# A minibinder against a BLUF domain from Siccirubricoccus

The target is a BLUF domain-containing protein from Siccirubricoccus, a member of a family of flavin-based blue-light sensors. The binding site spans a helical face, adjoining loops and the edge of a sheet.

Target sequence: MAQVSPLPGAGPGDARHHPAAGEGSDPAQPIHRLVYRSTSAILGTEEQVAAEVAAIVAAARRNNLATGLTGVLVYSGESFTQVLEGPLAALEATYDRISADLRHRQFDLLQFTRAPARSFGNWELAYLTQDALDAFWQDGAMPGGDPTDAANRVLERLTEILRPQPAATG

Starting binder, 79 residues: MIEYYKKKHKYLKDTGKWNVDDVRKIVEFLQDLWIKAVKAGADKDDVKELRDLTKDFKTLEQRRRFKYTLYGLTDEDLQ

Backbone model:
Amino acid sequence: MAQVSPLPGAGPGDARHHPAAGEGSDPAQPIHRLVYRSTSAILGTEEQVAAEVAAIVAAARRNNLATGLTGVLVYSGESFTQVLEGPLAALEATYDRISADLRHRQFDLLQFTRAPARSFGNWELAYLTQDALDAFWQDGAMPGGDPTDAANRVLERLTEILRPQPAATG
Amino acid sequence: MIEYYKKKHKYLKDTGKWNVDDVRKIVEFLQDLWIKAVKAGADKDDVKELRDLTKDFKTLEQRRRFKYTLYGLTDEDLQ
């Protein structure tokens, strides 16, 4: 039974009330976005790996709440893909920490740019599992080999995945 | 080997005369060694030293890649 791959950022009771005061108040504080992909290097048994990923998600949510970041983390069992959005200083500090972390390798920064608005501002961190991007990565190498194109495809796919679904009773 | 790479890291950091792809190769090599050392149960002090050295090179590489991506710079612009 198994809600083995929950979407904690999308679940009931999640803090969708992101205190996104920056969005609602000051256009002079621009939003930036980063997108990266990396290969997981978490060591240990399956249970140890799962606990470590859960700890990563929890720490990222605390940091994002404290600093005004929002975004998405996808973990496939083999790779991480992450989108983060928010104030530049918070993104720089977070980038310094995550890019040097040895729980992943082959870190590829696909995009780091000013963004006109948040794409994932409803989530301190939406957490998605392998099934979320399986078809995307199984389509093979990124078309054109351009990191910007890859980042845009990631953003499009995650937006589709996280789009609100019609109610079942509809 | 660790002393060689400690000196190399200091030289690269002090001079700035390097490119991200060359440092990435060093990072990949060191992280692979660190992973193998952890799996083999190698001496704890050696594992920690290798871990710290790997993180030092990874930080060096990734800070320059950050500047490339955010500011549109190249290795030549930073050297």
């Amino acid at each position: 039974m198994a809600q083995v791959s929950p979407l904690p950022g999308a679940g009931p009771g999640d803090a969708r009330h992101h205190p996104a005061a920056g969005e609602g108040s000051d256009p002079a504080q621009p939003i930036h976005r980063l997108v990266y992909r990396s290969t997981s290097a978490i060591l240990g048994t399956e249970e140890q790996v799962a606990a470590e990923v859960a700890a990563i998600v929890a720490a990222a949510r605390r940091n994002n709440l404290a600093t005004g970041l929002t975004g998405v983390l996808v973990y496939s069992g083999e790779s991480f893909t992450q989108v983060l959005e928010g104030p530049l200083a918070a993104l720089e500090a977070t980038y310094d920490r995550i890019s040097a972390d040895l729980r992943h390798r082959q870190f590829d920064l696909l995009q780091f740019t000013r963004a006109p608005a948040r794409s994932f501002g409803n989530w301190e961190l939406a957490y998605l599992t392998q099934d979320a991007l399986d078809a995307f990565w199984q389509d093979g190498a990124m078309p054109g080999g351009d990191p910007t194109d890859a980042a845009n495809r990631v953003l499009e796919r995650l937006t589709e995945i996280l789009r609100p679904q019609p109610a079942a009773t509809g | 080997m660790i002393e060689y790479y400690k000196k190399k890291h200091k030289y690269l950091k002090d001079t700035g005369k390097w490119n991200v792809d060359d440092v990435r190769k060093i990072v990949e090599f060191l992280q692979d060694l660190w992973i193998k050392a952890v799996k083999a149960g190698a001496d704890k002090d050696d594992v920690k030293e290798l871990r710290d050295l790997t993180k030092d090179f990874k930080t060096l590489e990734q800070r320059r890649r950050f500047k490339y991506t955010l500011y549109g710079l190249t290795d030549e612009d930073l050297q």

Every structure and outcome here comes from comparing computed models, and nothing is measured.

The binder meets the target with its second and third helices. Helix 2 runs along target L43 and the stretch from L102 to D108. Helix 3 passes from target L102 across Y95 to F112. Each mutant is compared with the baseline, the best design so far, which is initially the starting binder. Substitutions always refer to the binder.

## Around target L102, D96 and F112

The first mutant combines I35W in helix 2 with R51Y in helix 3, and predicted binding is reduced. Binder I35 only grazes target A41, L43 and R105, whereas the tryptophan rests against L43. The tyrosine lies on target L102 as the arginine did, and binder K55 gains contact with target A100. These added contacts do not explain the loss, and the baseline stays.

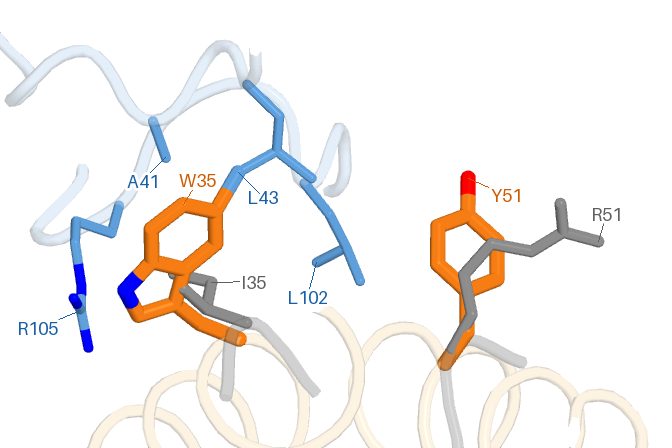
I35W and R51Y near target A41, L43, L102 and R105, with old side chains in gray, new ones in orange and target residues in blue. Each close-up shows one of several predicted models, with close polar atoms joined by dashes; the discussion ignores those that don't recur across predictions.

With R63Q and F66D, both in helix 3, the modelled interaction gets much weaker. In the baseline, R63 forms a salt bridge with target D96, and F66 lies against target E92, Y95 and F112. The mutant cannot be placed reliably, so its contacts are unknown. Removing a positive charge and putting an acid near E92 and two aromatic rings could both be costly.

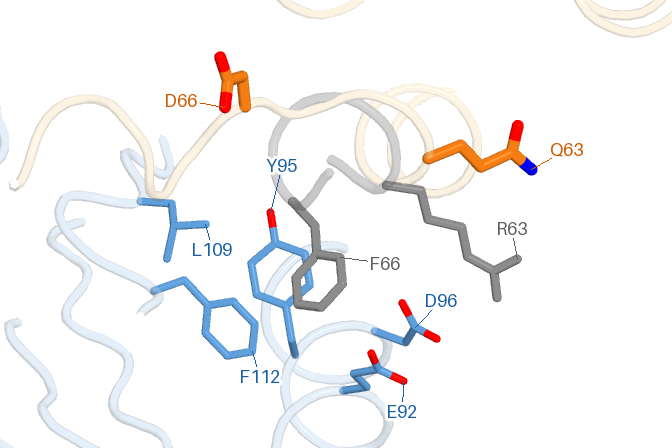
R63Q and F66D, overlaid on the earlier design's pose, with target E92, Y95, D96 and F112.

R63L alone reduces predicted binding. The salt bridge to target D96 disappears, and leucine hardly reaches that residue. A hydrocarbon side chain offers a carboxylate neither charge nor hydrogen bonds, so the lost pairing is the likely cause. It may also account for part of the previous loss.

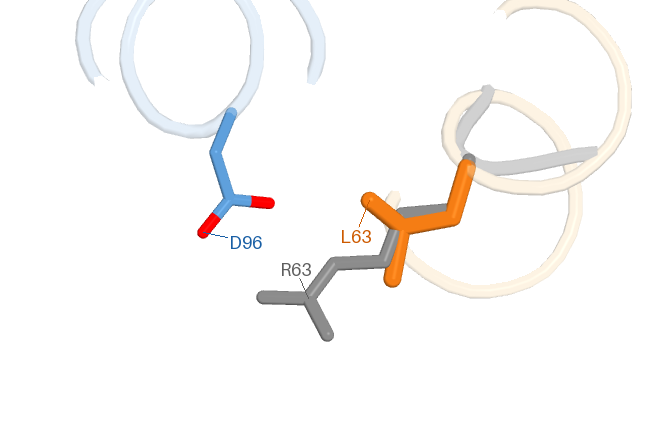
R63L beside target D96.

Next come N19Y in a loop and T69V in helix 3, and the modelled interaction gets stronger. Position 19 has no lasting target contact with either side chain. V69 sits against target L109, Q111 and F112, just as threonine did, while binder Q31 stops leaning on target R105. Valine replaces a hydroxyl with a methyl, which plausibly suits this largely nonpolar patch, though a contribution from N19Y cannot be excluded. Both substitutions enter the baseline.

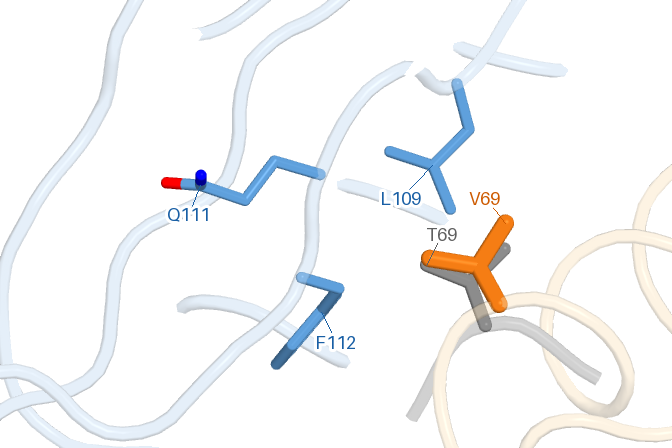
T69V with target L109, Q111 and F112.

R51Y by itself leaves predicted binding essentially unchanged. Tyrosine again takes over the arginine's contact with target L102, and binder K55 again reaches target A100. The charge at position 51 seems dispensable, which points to I35W as the likelier liability in the first mutant, although the baseline has since changed. R51 is kept.

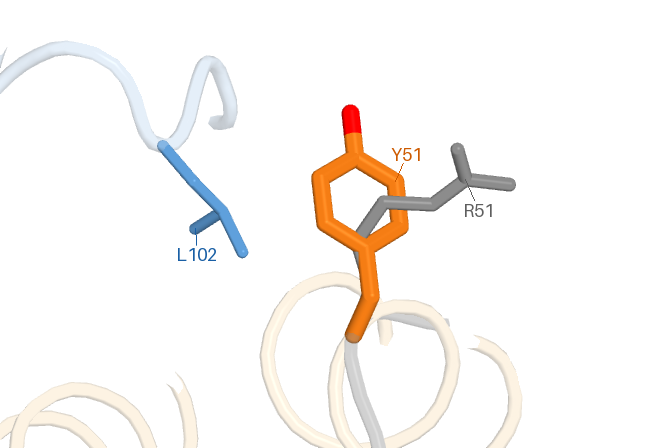
R51Y against target L102.

## Along the target stretch from S99 to D108

Pairing E28Q with Q31F in helix 2 sharply reduces predicted binding. In this baseline, E28 only brushes target R105 and Q106, and Q28 brushes just Q106. Q31 hydrogen-bonds to the backbone of target L102 and H104, while phenylalanine instead presses against A41, L102 and R105. Binder D32 gains a salt bridge to R105, and binder V38 loses target L43. An aromatic ring cannot replace the amide's hydrogen bonds, a plausible reason for the drop, but E28Q may contribute too.

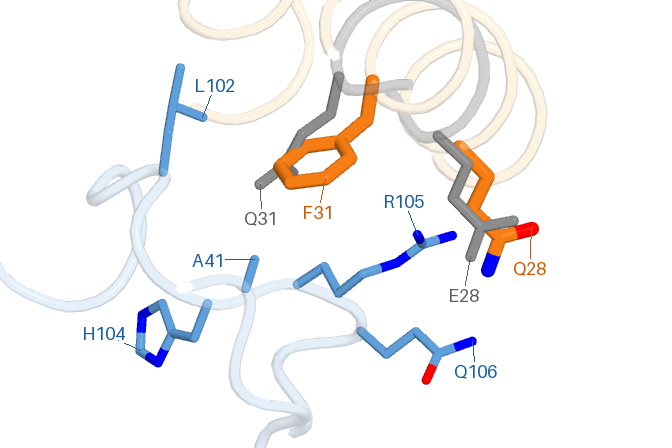
E28Q and Q31F among target A41, L102, H104, R105 and Q106.

R24D, also in helix 2, makes the modelled interaction weaker. The arginine touches target Q106, hydrogen-bonds to the F107 backbone and forms a salt bridge with D108. Aspartate keeps none of these contacts. It also brings a negative charge toward D108, so repulsion may matter as well as the missing bonds.

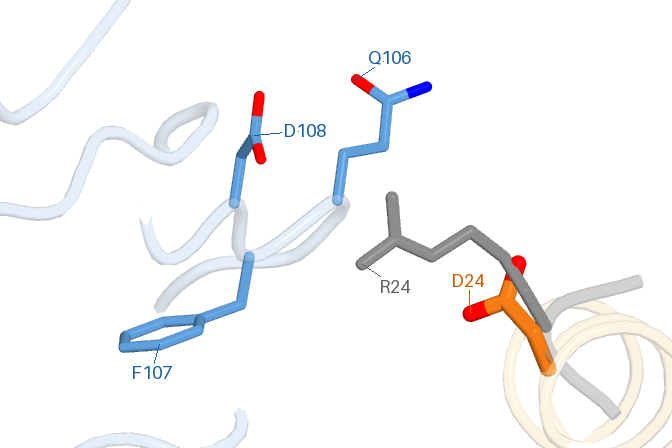
R24D near target Q106, F107 and D108.

Predicted binding is about the same with D32A. This helix 2 aspartate makes only glancing contact with target R105, and alanine has no persistent partner. The acid appears to contribute little in the baseline, even though it can pair with R105 in other designs. D32 stays.

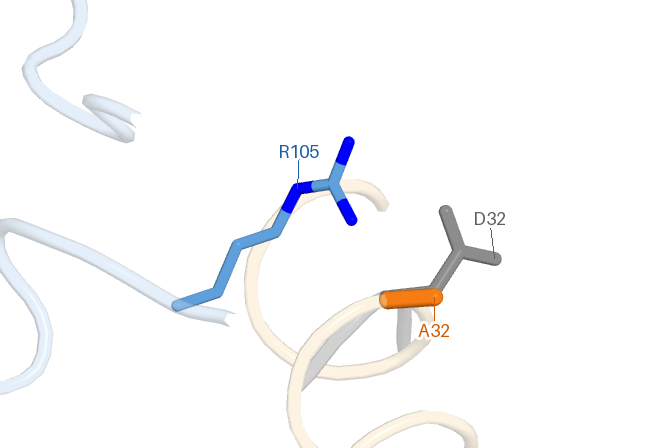
D32A beside target R105.

When I35T in helix 2 accompanies K58F in helix 3, the modelled interaction gets far weaker. Threonine, like isoleucine, only skims target L43. K58 lies along target S99 and A100 and hydrogen-bonds to the backbone of D101 and H104. Phenylalanine contacts S99, A100, H104 and F107 but loses those bonds, while binder T59 gains hydrogen bonds to the S99 backbone. Backbone carbonyls suit a lysine's amino group, so its removal is the likelier cause, though the substitutions are not separated.

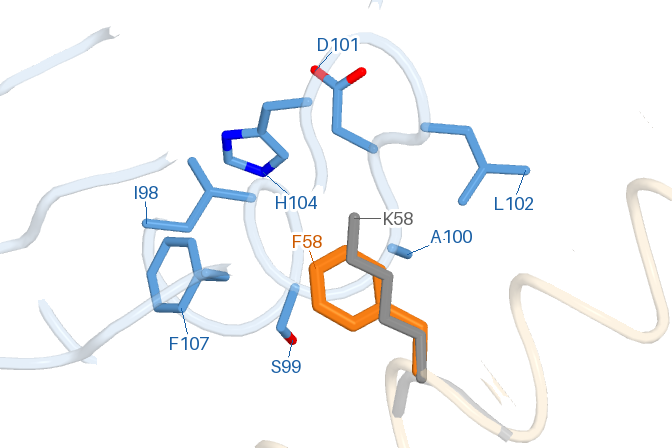
K58F with target S99, A100, D101, H104 and F107.

E28I together with R51N leaves predicted binding effectively unchanged. Isoleucine gives up the glutamate's faint contacts with target R105 and Q106, and asparagine still touches target L102. Unless the two effects cancel, neither original charge is essential. The baseline is retained.

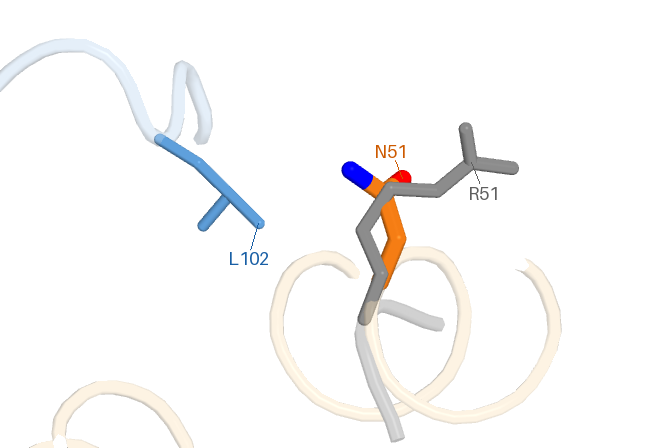
R51N next to target L102.

For Q31L with I35T, predicted binding is reduced. Leucine nestles against target L102 and R105 but cannot make the glutamine's hydrogen bonds to the L102 and H104 backbone. T35 now makes fuller contact with target L43. Both mutants with a nonpolar residue at 31 lose ground, suggesting a need for hydrogen bonding there, although each carries a second substitution.

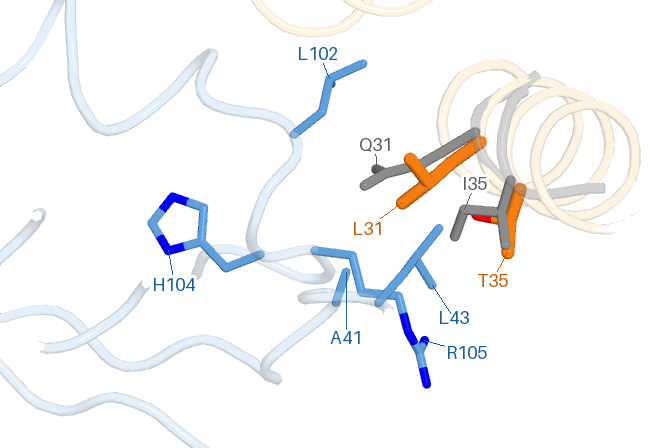
Q31L and I35T with target A41, L43, L102, H104 and R105.

## Target Y95 and the flanks of the site

R51L and Q62I, both in helix 3, greatly weaken the modelled interaction. In the baseline, R51 touches target L102, while Q62 fits among target Y95, S99 and F107 and hydrogen-bonds to Y95 through both side chain and backbone. No trustworthy arrangement emerges for the mutant. Since position 51 tolerates tyrosine and asparagine, suspicion falls on Q62I, whose branched, nonpolar side chain cannot reproduce the amide's bonding.

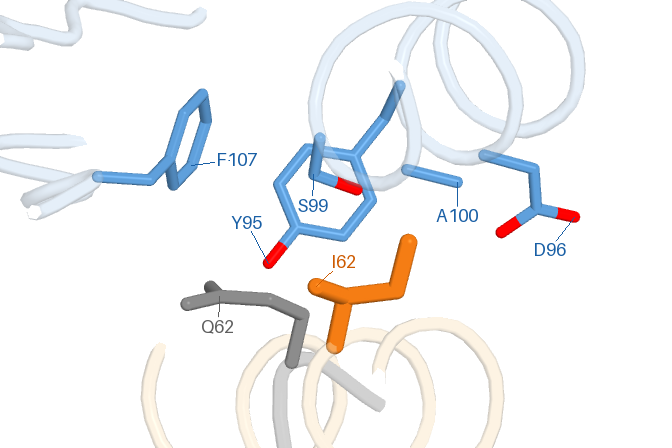
Q62I with target Y95, D96, S99, A100 and F107.

The charge reversal E28K reduces predicted binding. Lysine holds no stable target contact, where glutamate grazed R105 and Q106, and binder D32 picks up a salt bridge to R105. Isoleucine loses the same faint contacts without an evident penalty, so a positive charge near target R105 is the more likely problem.

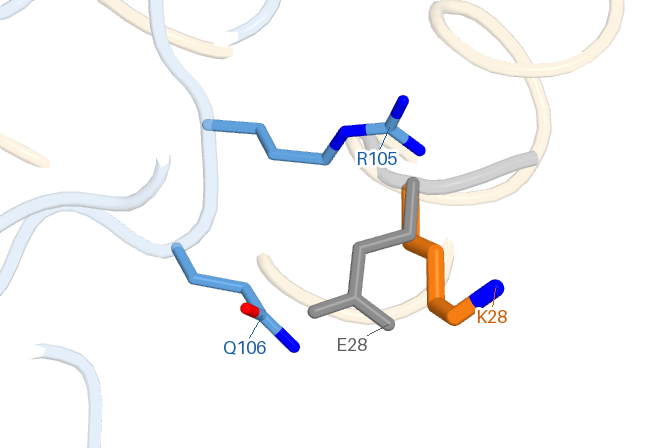
E28K near target R105 and Q106.

Combining R24Q in helix 2 with L70M in helix 3 makes no real difference to predicted binding. Glutamine loses the arginine's contacts with target Q106, F107 and D108, while methionine settles against target F112, which leucine scarcely reaches. Binder D32 pairs with target R105, and binder Q31 loses its bond to the H104 backbone. Gains may offset losses, or a neutral residue at 24 may simply cost less than an acid. Neither substitution is kept.

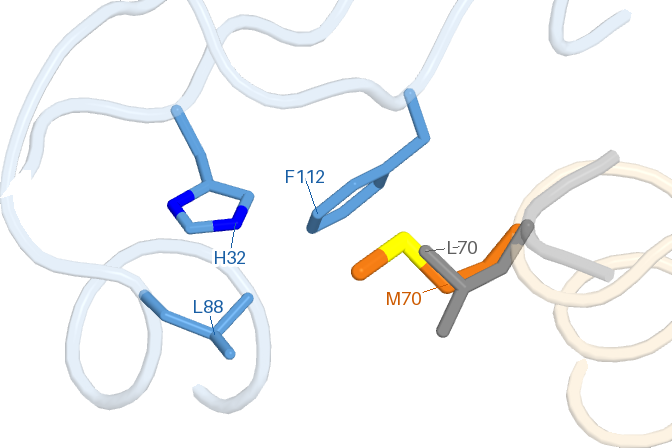
L70M with target H32, L88 and F112.

## Nonpolar contacts across the site

With L33Q in helix 2 and T54V in helix 3, predicted binding is improved. Neither side chain at 33 engages the target consistently. V54 rests against target L102 as threonine did, and its extra methyl plausibly makes a better neighbour for leucine than a hydroxyl does. L33Q could also act indirectly, so the credit cannot be assigned. Both join the baseline.

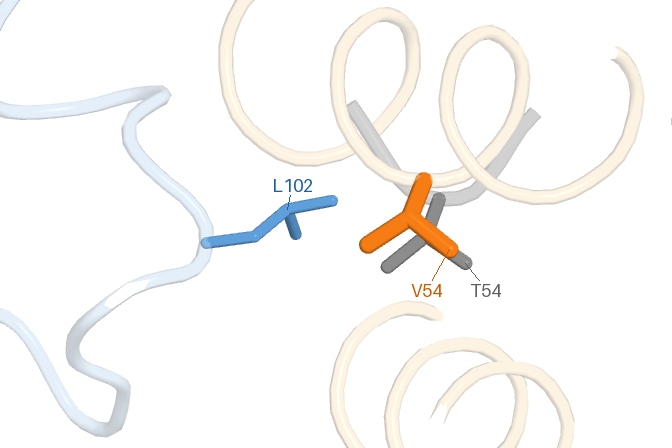
T54V against target L102.

E28Q with V38L, both in helix 2, makes the modelled interaction weaker. Q28 keeps only a light touch on target Q106. V38 sits against target L43, yet the larger leucine hardly contacts it, and binder Q31 loses its bond to the target H104 backbone. Leucine may fit poorly here, but E28Q appears in both this and an earlier weakened mutant and could share the blame. The baseline stays.

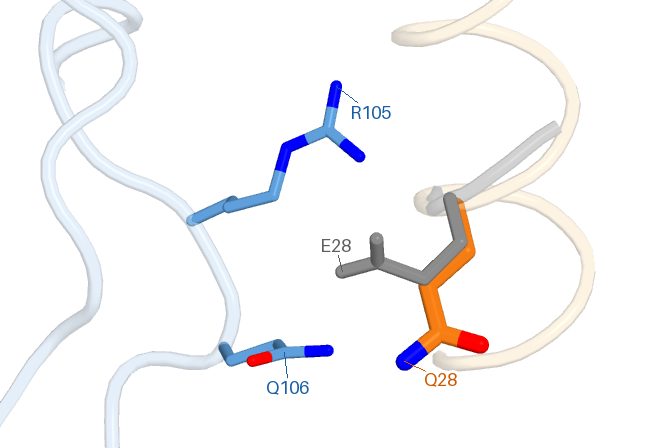
E28Q beside target R105 and Q106.

F66M in helix 3 makes the modelled interaction stronger. Methionine keeps the phenylalanine's contacts with target E92, Y95 and F112. Nearby, binder L70 now reaches target L88 and binder Y71 hydrogen-bonds to E92, while binder Q62 loses a bond to the target F107 backbone. The slimmer, flexible side chain may let this end of the helix seat more closely. F66M is carried forward.

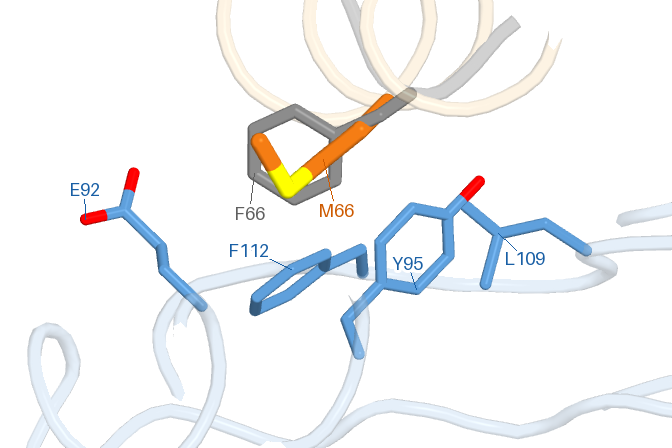
F66M with target E92, Y95, L109 and F112.

## What the target asks of a binder

The best design carries N19Y, L33Q, T54V, F66M and T69V. Its modelled interface is confident, and its predicted binding is much improved over the start.

Final sequence: MIEYYKKKHKYLKDTGKWYVDDVRKIVEFLQDQWIKAVKAGADKDDVKELRDLVKDFKTLEQRRRMKYVLYGLTDEDLQ

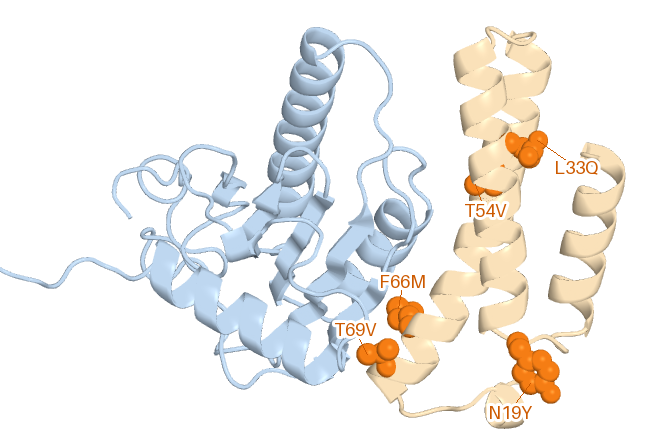
The final complex, with the target in pale blue, the binder in pale orange and side chains that differ from the start as orange spheres.

The predictions favor a polar centre flanked by compact nonpolar contacts. In the centre, keep binder Q31 and K58 to hydrogen-bond with the target backbone between D101 and H104, Q62 to engage target Y95, and R63 to pair with target D96. Of these, only R63 is tested alone.

On the flanks, the models favor methionine at binder 66 against target Y95 and F112, with L70 and Y71 reaching L88 and E92. Valine appears to suit position 54 against target L102, position 69 against L109 and F112, and position 38 against L43, though that evidence comes from paired substitutions. Positions 32 and 51 look permissive.

The predictions argue against an acid at binder 24 near target D108, a lysine at 28 near target R105 and, less certainly, an acid at 66 or tryptophan at 35. They also disfavor trading the central hydrogen-bonding side chains for nonpolar ones, even when the replacement touches more of the target.